The target is a YCII-related domain-containing protein from Sphingobium.

Target sequence: MGTFVFEALDRPGMEARRLQARDLHRAYIRNTPTGMRCVLGGPLRERADGPMHGTLLVFEADNADDVRTFMANDPYQLADLFEMVTVWEWSLGLGHIVVG

Starting nanobody, numbered sequentially along the chain: EVQLVESGGGLVQAGGSLRLSCVASGITISGSLMAWYRQPPGNERDWVATIRKENTFYADSVKGRFTVSRDNAKNTLYLQMNSLEPEDTATYYCWDVNRDIWGQGTLVTVSS

Modelled complex:
Amino acid sequence: MGTFVFEALDRPGMEARRLQARDLHRAYIRNTPTGMRCVLGGPLRERADGPMHGTLLVFEADNADDVRTFMANDPYQLADLFEMVTVWEWSLGLGHIVVG
Amino acid sequence: EVQLVESGGGLVQAGGSLRLSCVASGITISGSLMAWYRQPPGNERDWVATIRKENTFYADSVKGRFTVSRDNAKNTLYLQMNSLEPEDTATYYCWDVNRDIWGQGTLVTVSS
Repeated sequence: MGTFVFEALDRPGMEARRLQARDLHRAYIRNTPTGMRCVLGGPLRERADGPMHGTLLVFEADNADDVRTFMANDPYQLADLFEMVTVWEWSLGLGHIVVG
Repeated sequence: EVQLVESGGGLVQAGGSLRLSCVASGITISGSLMAWYRQPPGNERDWVATIRKENTFYADSVKGRFTVSRDNAKNTLYLQMNSLEPEDTATYYCWDVNRDIWGQGTLVTVSS
């Protein structure tokens, strides 16, 4: 069991498509397989008043490959939003994750 | 040539049921991420339900009342709507997310 960061950056011009798929994506990541949980996440923006340009999610899971496999079927991935996807191993150093 | 066509809409009393169909032609939808959306009069299009393979997902407002399903032999997506409420009044659309193809919609009116 570890903590992993899923980081994805959108292809140019994808905000409208991202908005169309957002509810599908949110429903998908709340329904994880046994042994996996999405503990926080949200869109990335270059500026607070700018368009969404990516997604960052934090998972508890057994390993990074389980996260990659799960996210291969994410609605954002299937809608072809992303130009770059990286899964990082992560350790909480400061703060506390509050899962609502 | 490629199209999605919704049908089955109509006028129904609150508490009633309807089954919507979305027939695909020119493509095979069995492997696609398919969704139902609805647009209430004068409002934005809202997500209703999603299906891919055996996995289904629902908006909170319809959970337990609506069921999405697919008949691969007929290349058709369904939305079974039970316990309808006036707030369910909308034009209902199907969407092939992988291909970004929408149907033209079917109107559902729920009277009180």

All structures and binding effects here are computed by a model rather than measured.

The first design makes two substitutions in the binder's CDR2, Arg52→Trp and Phe57→Tyr. Arg52 hydrogen-bonds to target Asn73 and rests on Leu78, while Phe57 lies against target Ala27, Tyr28 and Asn31. True or false: predicted binding falls below the baseline, our best design so far? True. The model cannot place this binder reliably, so contacts offer no explanation.

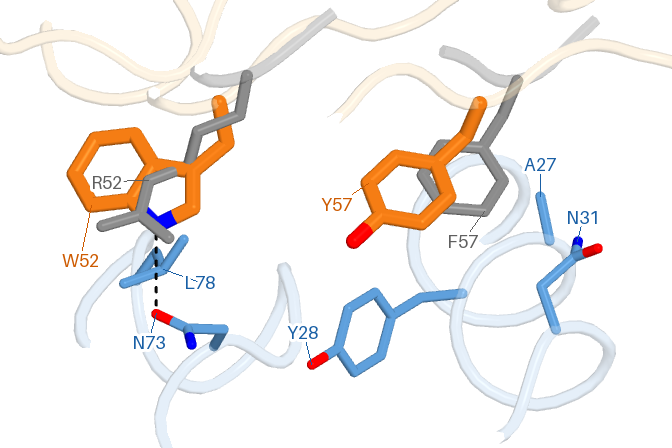
Arg52→Trp and Phe57→Tyr near target Tyr28, Asn73 and Leu78, with old side chains gray, new ones orange and target residues blue. Only one of the repeated predictions is pictured each time, with dashes for its possible hydrogen bonds; the description keeps to bonds found in a majority of the models.

In CDR1, Leu33 nestles against target Leu24, Pro75 and Leu78, and Ala35 grazes Leu24. How do Leu33→Phe and Ala35→Gly fare? Far worse, by prediction, with no dependable pose. A rigid ring may fit this hydrophobic patch poorly, or glycine may loosen the binder's strand.

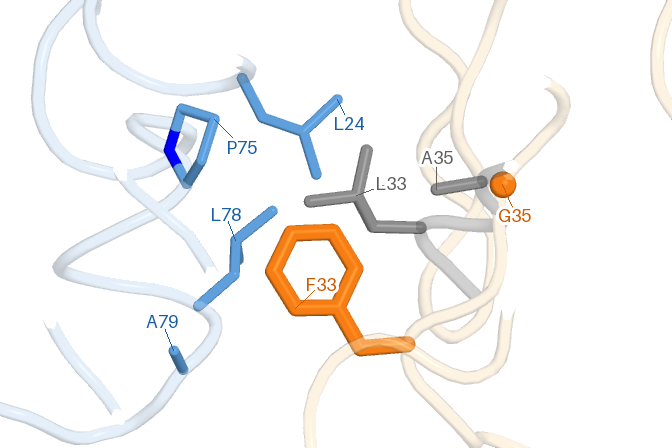
Leu33→Phe and Ala35→Gly beside target Leu24, Pro75 and Leu78.

Next come Phe57→Leu, replacing the ring against target Tyr28, and Asp100→Glu, lengthening the CDR3 residue that forms a salt bridge with target Arg17. Do they cost anything? No, predicted binding holds about level, and the baseline stays. The binder docks differently, however: Leu57 meets target Gln20, Ala21, Leu24, Pro75 and Ala79, and Glu100 only brushes target Pro33. The tie therefore says little about the original site.

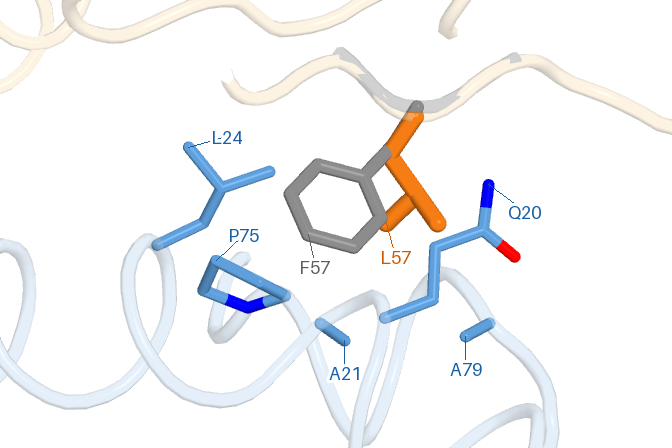
Phe57→Leu near target Gln20, Leu24 and Pro75, with the old binder overlaid on the new pose.

Leu33→Val shortens the side chain on the target's Leu24 patch, while Asn98→Gln extends a CDR3 residue that just reaches target Arg17 and Leu78. Tighter, looser or the same? Much looser, the model predicts, and no clear pose emerges. Valine may be too short for the patch, though it is not tested alone.

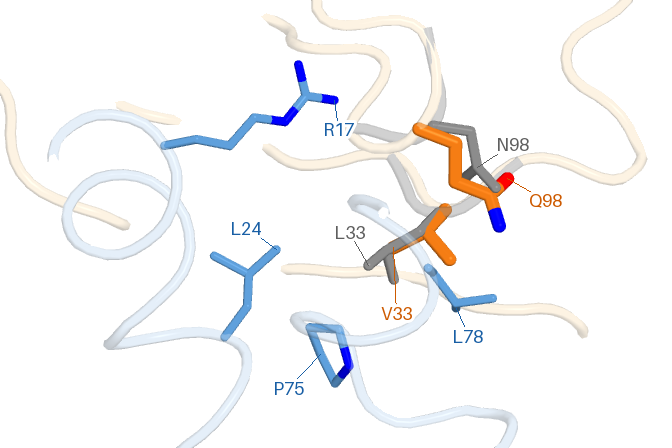
Leu33→Val and Asn98→Gln overlaid on the earlier pose, near target Arg17, Leu24 and Leu78.

In CDR3, Trp95 covers target Gln20 and Ala21. Val97 touches target Ala79 and hydrogen-bonds through its backbone to Arg17. Might Trp95→Tyr with Val97→Ile weaken the hold? Yes, the predicted hold drops sharply, leaving the placement uncertain. A smaller ring could cover the target helix less well, or isoleucine could crowd it.

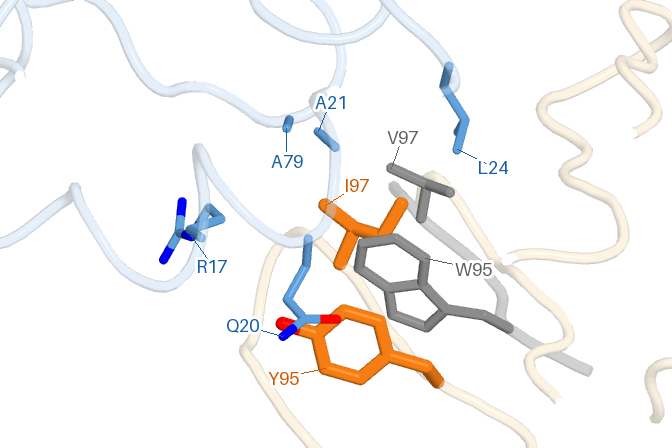
Trp95→Tyr and Val97→Ile beside target Gln20, Ala21 and Ala79.

Now Arg52→Trp is paired with Asn98→Gln, replacing the hydrogen-bond partner of target Asn73 and a light contact with Arg17 and Leu78. True or false: the binder is predicted to bind less well? False; it binds better in the model, and both substitutions enter the baseline. Trp52 keeps the hydrogen bond and lies against Asn73 as well as Leu78, while Gln98 settles onto Leu78. The added packing probably helps. Each substitution lost earlier with another partner, so a losing pair need not condemn both members.

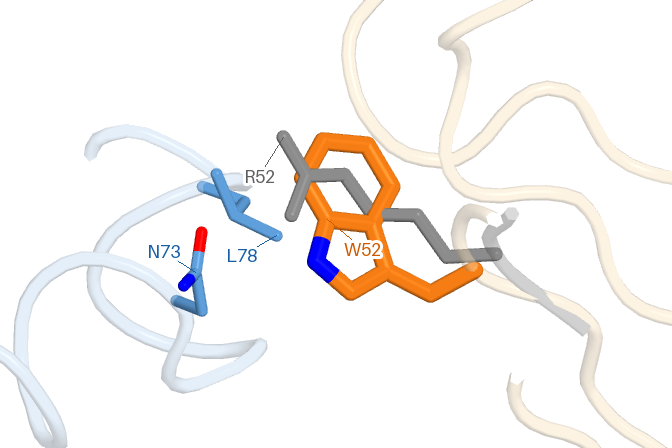
Arg52→Trp beside target Asn73 and Leu78.

Binder Trp95 now rests on target Gln20, and Gln98 on target Leu78. How do Trp95→Asp and Gln98→Asp compare with this baseline? They are predicted to fare far worse, with no trustworthy pose. Short, charged side chains probably give up packing and are costly to bury.

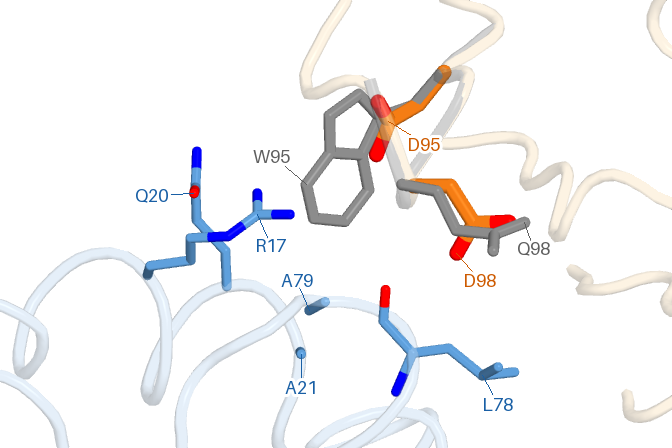
Trp95→Asp and Gln98→Asp overlaid on the earlier pose, near target Gln20, Ala21 and Leu78.

Leu33→Ile moves the branch of the side chain on target Leu24, Pro75 and Leu78, and Trp52→Phe shrinks the ring bonded to target Asn73. Is there a price? Yes, a large loss of predicted binding, and the model finds no convincing placement. Phenylalanine lacks tryptophan's hydrogen-bond donor, and isoleucine, like valine, branches close to the backbone. Either could matter.

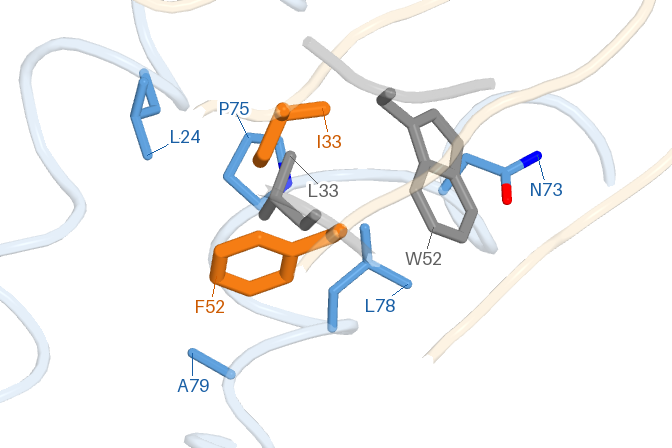
Leu33→Ile and Trp52→Phe near target Leu24, Asn73 and Leu78.

In CDR2, Thr50 sits against target Leu24, while Glu54 makes no lasting contact. What is the verdict on Thr50→Ala with Glu54→Asp? Tighter, by prediction, and both are carried forward. Ala50 still meets Leu24, and Asp54 stays clear of the target. Elsewhere, binder Trp95 and Val97 gain packing on target Ala21 and Ala79 respectively, while framework Tyr37 loses its packing on Leu24. A small, nonpolar residue at 50 may let the surfaces settle together, though Asp54 could contribute indirectly.

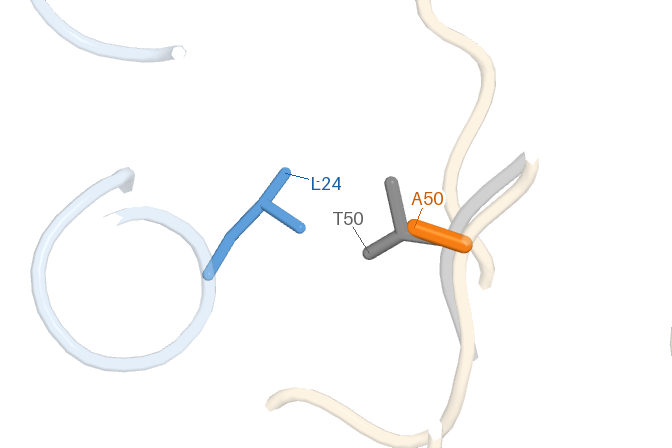
Thr50→Ala beside target Leu24.

Binder Trp52 lies on target Asn73 and Leu78, and Phe57 on target Tyr28. Would Trp52→Thr and Phe57→Val reduce the hold? Yes, the modelled hold is far weaker. Thr52 makes no stable contact, and Val57 only skims target Ala27 and Asn31. Both seem too short to span the gap that the rings filled.

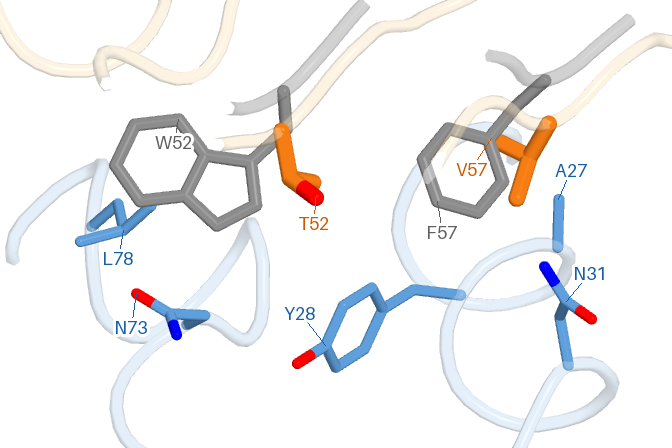
Trp52→Thr and Phe57→Val near target Tyr28, Asn73 and Leu78.

Gln98→Leu changes a CDR3 contact with target Leu78, and Asp100→Glu changes the salt-bridge partner of target Arg17. True or false: predicted binding suffers? True, and greatly, with no reliable pose. Glutamate keeps the charge but may put it out of position, and leucine loses glutamine's polar tip. Their effects cannot be separated.

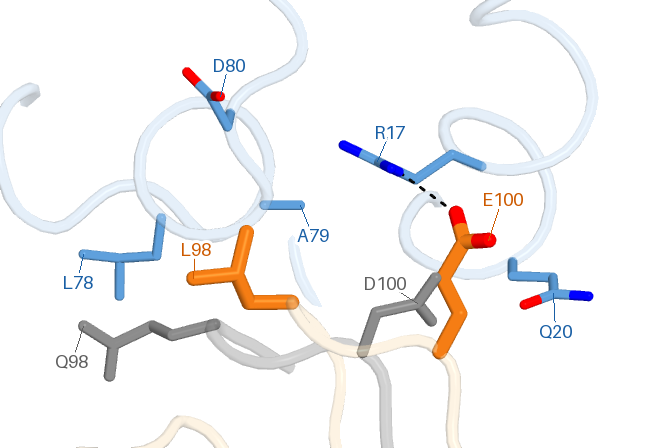
Gln98→Leu and Asp100→Glu near target Arg17 and Leu78.

Binder Leu33 still touches target Leu24, Pro75 and Leu78, and Phe57 touches Tyr28. How does Leu33→Met with Phe57→Tyr fare? Better, the model predicts, and this becomes the baseline. Met33 keeps the same partners, perhaps fitting them more closely with its flexible chain, and Tyr57 reaches target Ala27 and Asn31 as well as Tyr28. Binder Tyr37 and Trp102 gain packing on target Gln20, and Val97 on Leu78. Tyr57 also accompanied Trp52 in the first design, so its value probably depends on the surrounding residues.

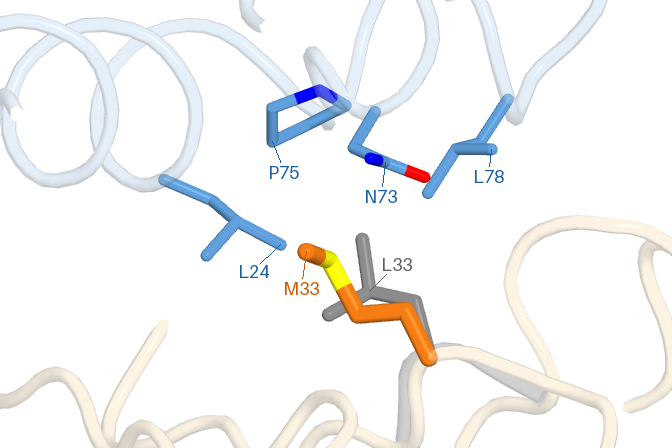
Leu33→Met among target Leu24, Pro75 and Leu78.

Trp52→Arg restores the original residue facing target Asn73 and Leu78, while Lys53→Ile replaces a CDR2 neighbour that grazes Asn73. Does this cost any binding? No, the prediction is about the same, and the baseline is unchanged. Arg52 keeps the hydrogen bond and the Leu78 contact, while Ile53 has no persistent partner. Reach and a hydrogen-bond donor may matter more at 52 than a ring does.

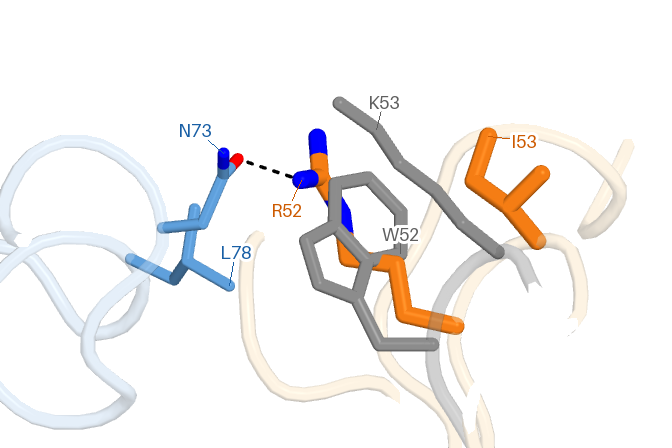
Trp52→Arg and Lys53→Ile beside target Asn73 and Leu78.

Binder Ala35 lightly touches target Leu24, and Asp100 pairs with target Arg17. With Ala35→Leu and Asp100→Ile, is binding tighter, looser or the same? Far looser in the model, which settles on no firm pose. Isoleucine cannot form the salt bridge, and leucine may be too bulky at 35.

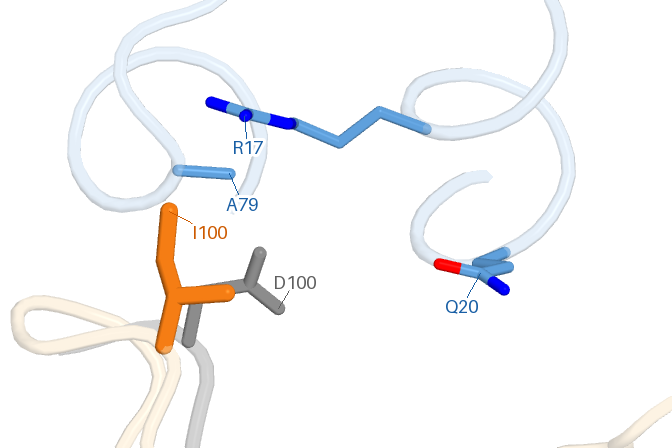
Asp100→Ile near target Arg17 and Gln20.

Asn55 in CDR2 brushes target Asn31, while Val97 presses against target Leu78 and Ala79. Could Asn55→Ser with Val97→Ser weaken the hold? Yes, the predicted hold is greatly reduced. Ser55 loses regular contact, and Ser97 hardly reaches its two partners. Lost hydrophobic packing at 97 is the likelier cause, since Asn55 touched so little.

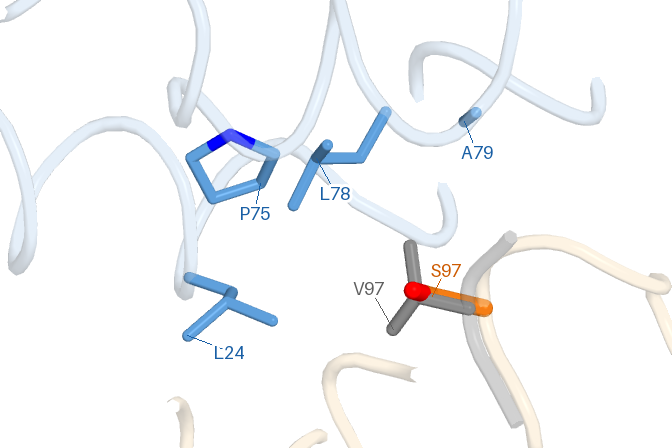
Val97→Ser near target Leu78 and Ala79.

Ala50→Leu enlarges the binder residue against target Leu24, and Trp52→Asn shortens the one on target Asn73 and Leu78. True or false: the binder falls behind the baseline? True; predicted binding is far worse, and the pose is unresolved. Leucine may crowd Leu24, while asparagine can donate a hydrogen bond but probably lacks the reach.

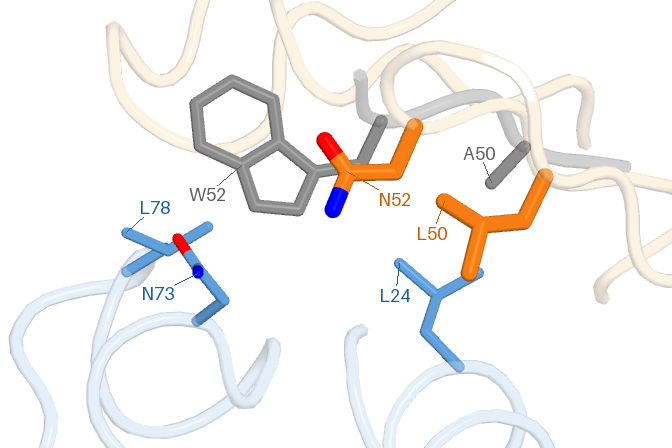
Ala50→Leu and Trp52→Asn near target Leu24, Asn73 and Leu78.

The best design carries Leu33→Met, Thr50→Ala, Arg52→Trp, Glu54→Asp, Phe57→Tyr and Asn98→Gln. It is predicted to bind far better than the starting nanobody, with a confidently modelled interface.

Final sequence: EVQLVESGGGLVQAGGSLRLSCVASGITISGSMMAWYRQPPGNERDWVAAIWKDNTYYADSVKGRFTVSRDNAKNTLYLQMNSLEPEDTATYYCWDVQRDIWGQGTLVTVSS

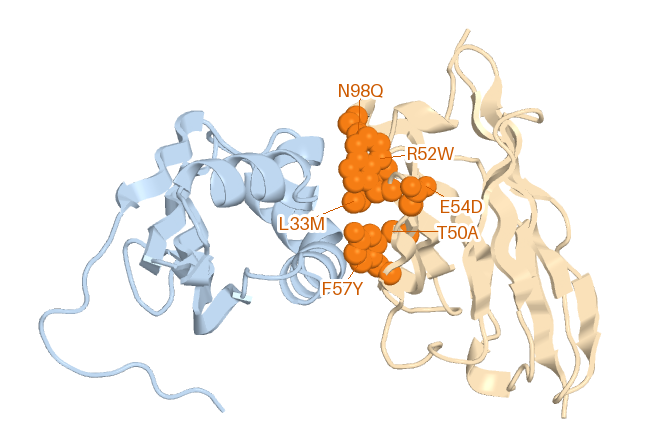
The final complex, with the target pale blue, the binder pale orange and the side chains that differ from the start shown as orange spheres.

The predictions favor a binder that closely covers the target's helical hydrophobic patch of Leu24, Pro75, Leu78 and Ala79. That means flexible methionine at binder position 33, small alanine at 50 and valine at 97, with Gln98 also resting on Leu78. Position 52 suits a long hydrogen-bond donor, tryptophan or arginine, facing target Asn73, and 57 suits an aromatic ring against target Ala27, Tyr28 and Asn31. Binder Trp95 covers target Gln20 and Ala21, and Asp100 supplies the charge for target Arg17. The framework contributes too: Tyr37 hydrogen-bonds to the backbone of target Gln20, Trp102 lies against that residue, and Trp47 covers target Asp23, Leu24 and Ala27.

The predictions disfavor phenylalanine, valine or isoleucine at binder position 33, extra bulk at 35 or 50, and short side chains or phenylalanine at 52. They also argue against serine at 97, aspartate at 95 and 98, and losing the salt bridge at 100. Because every design changes two residues, these preferences are inferences from pairs.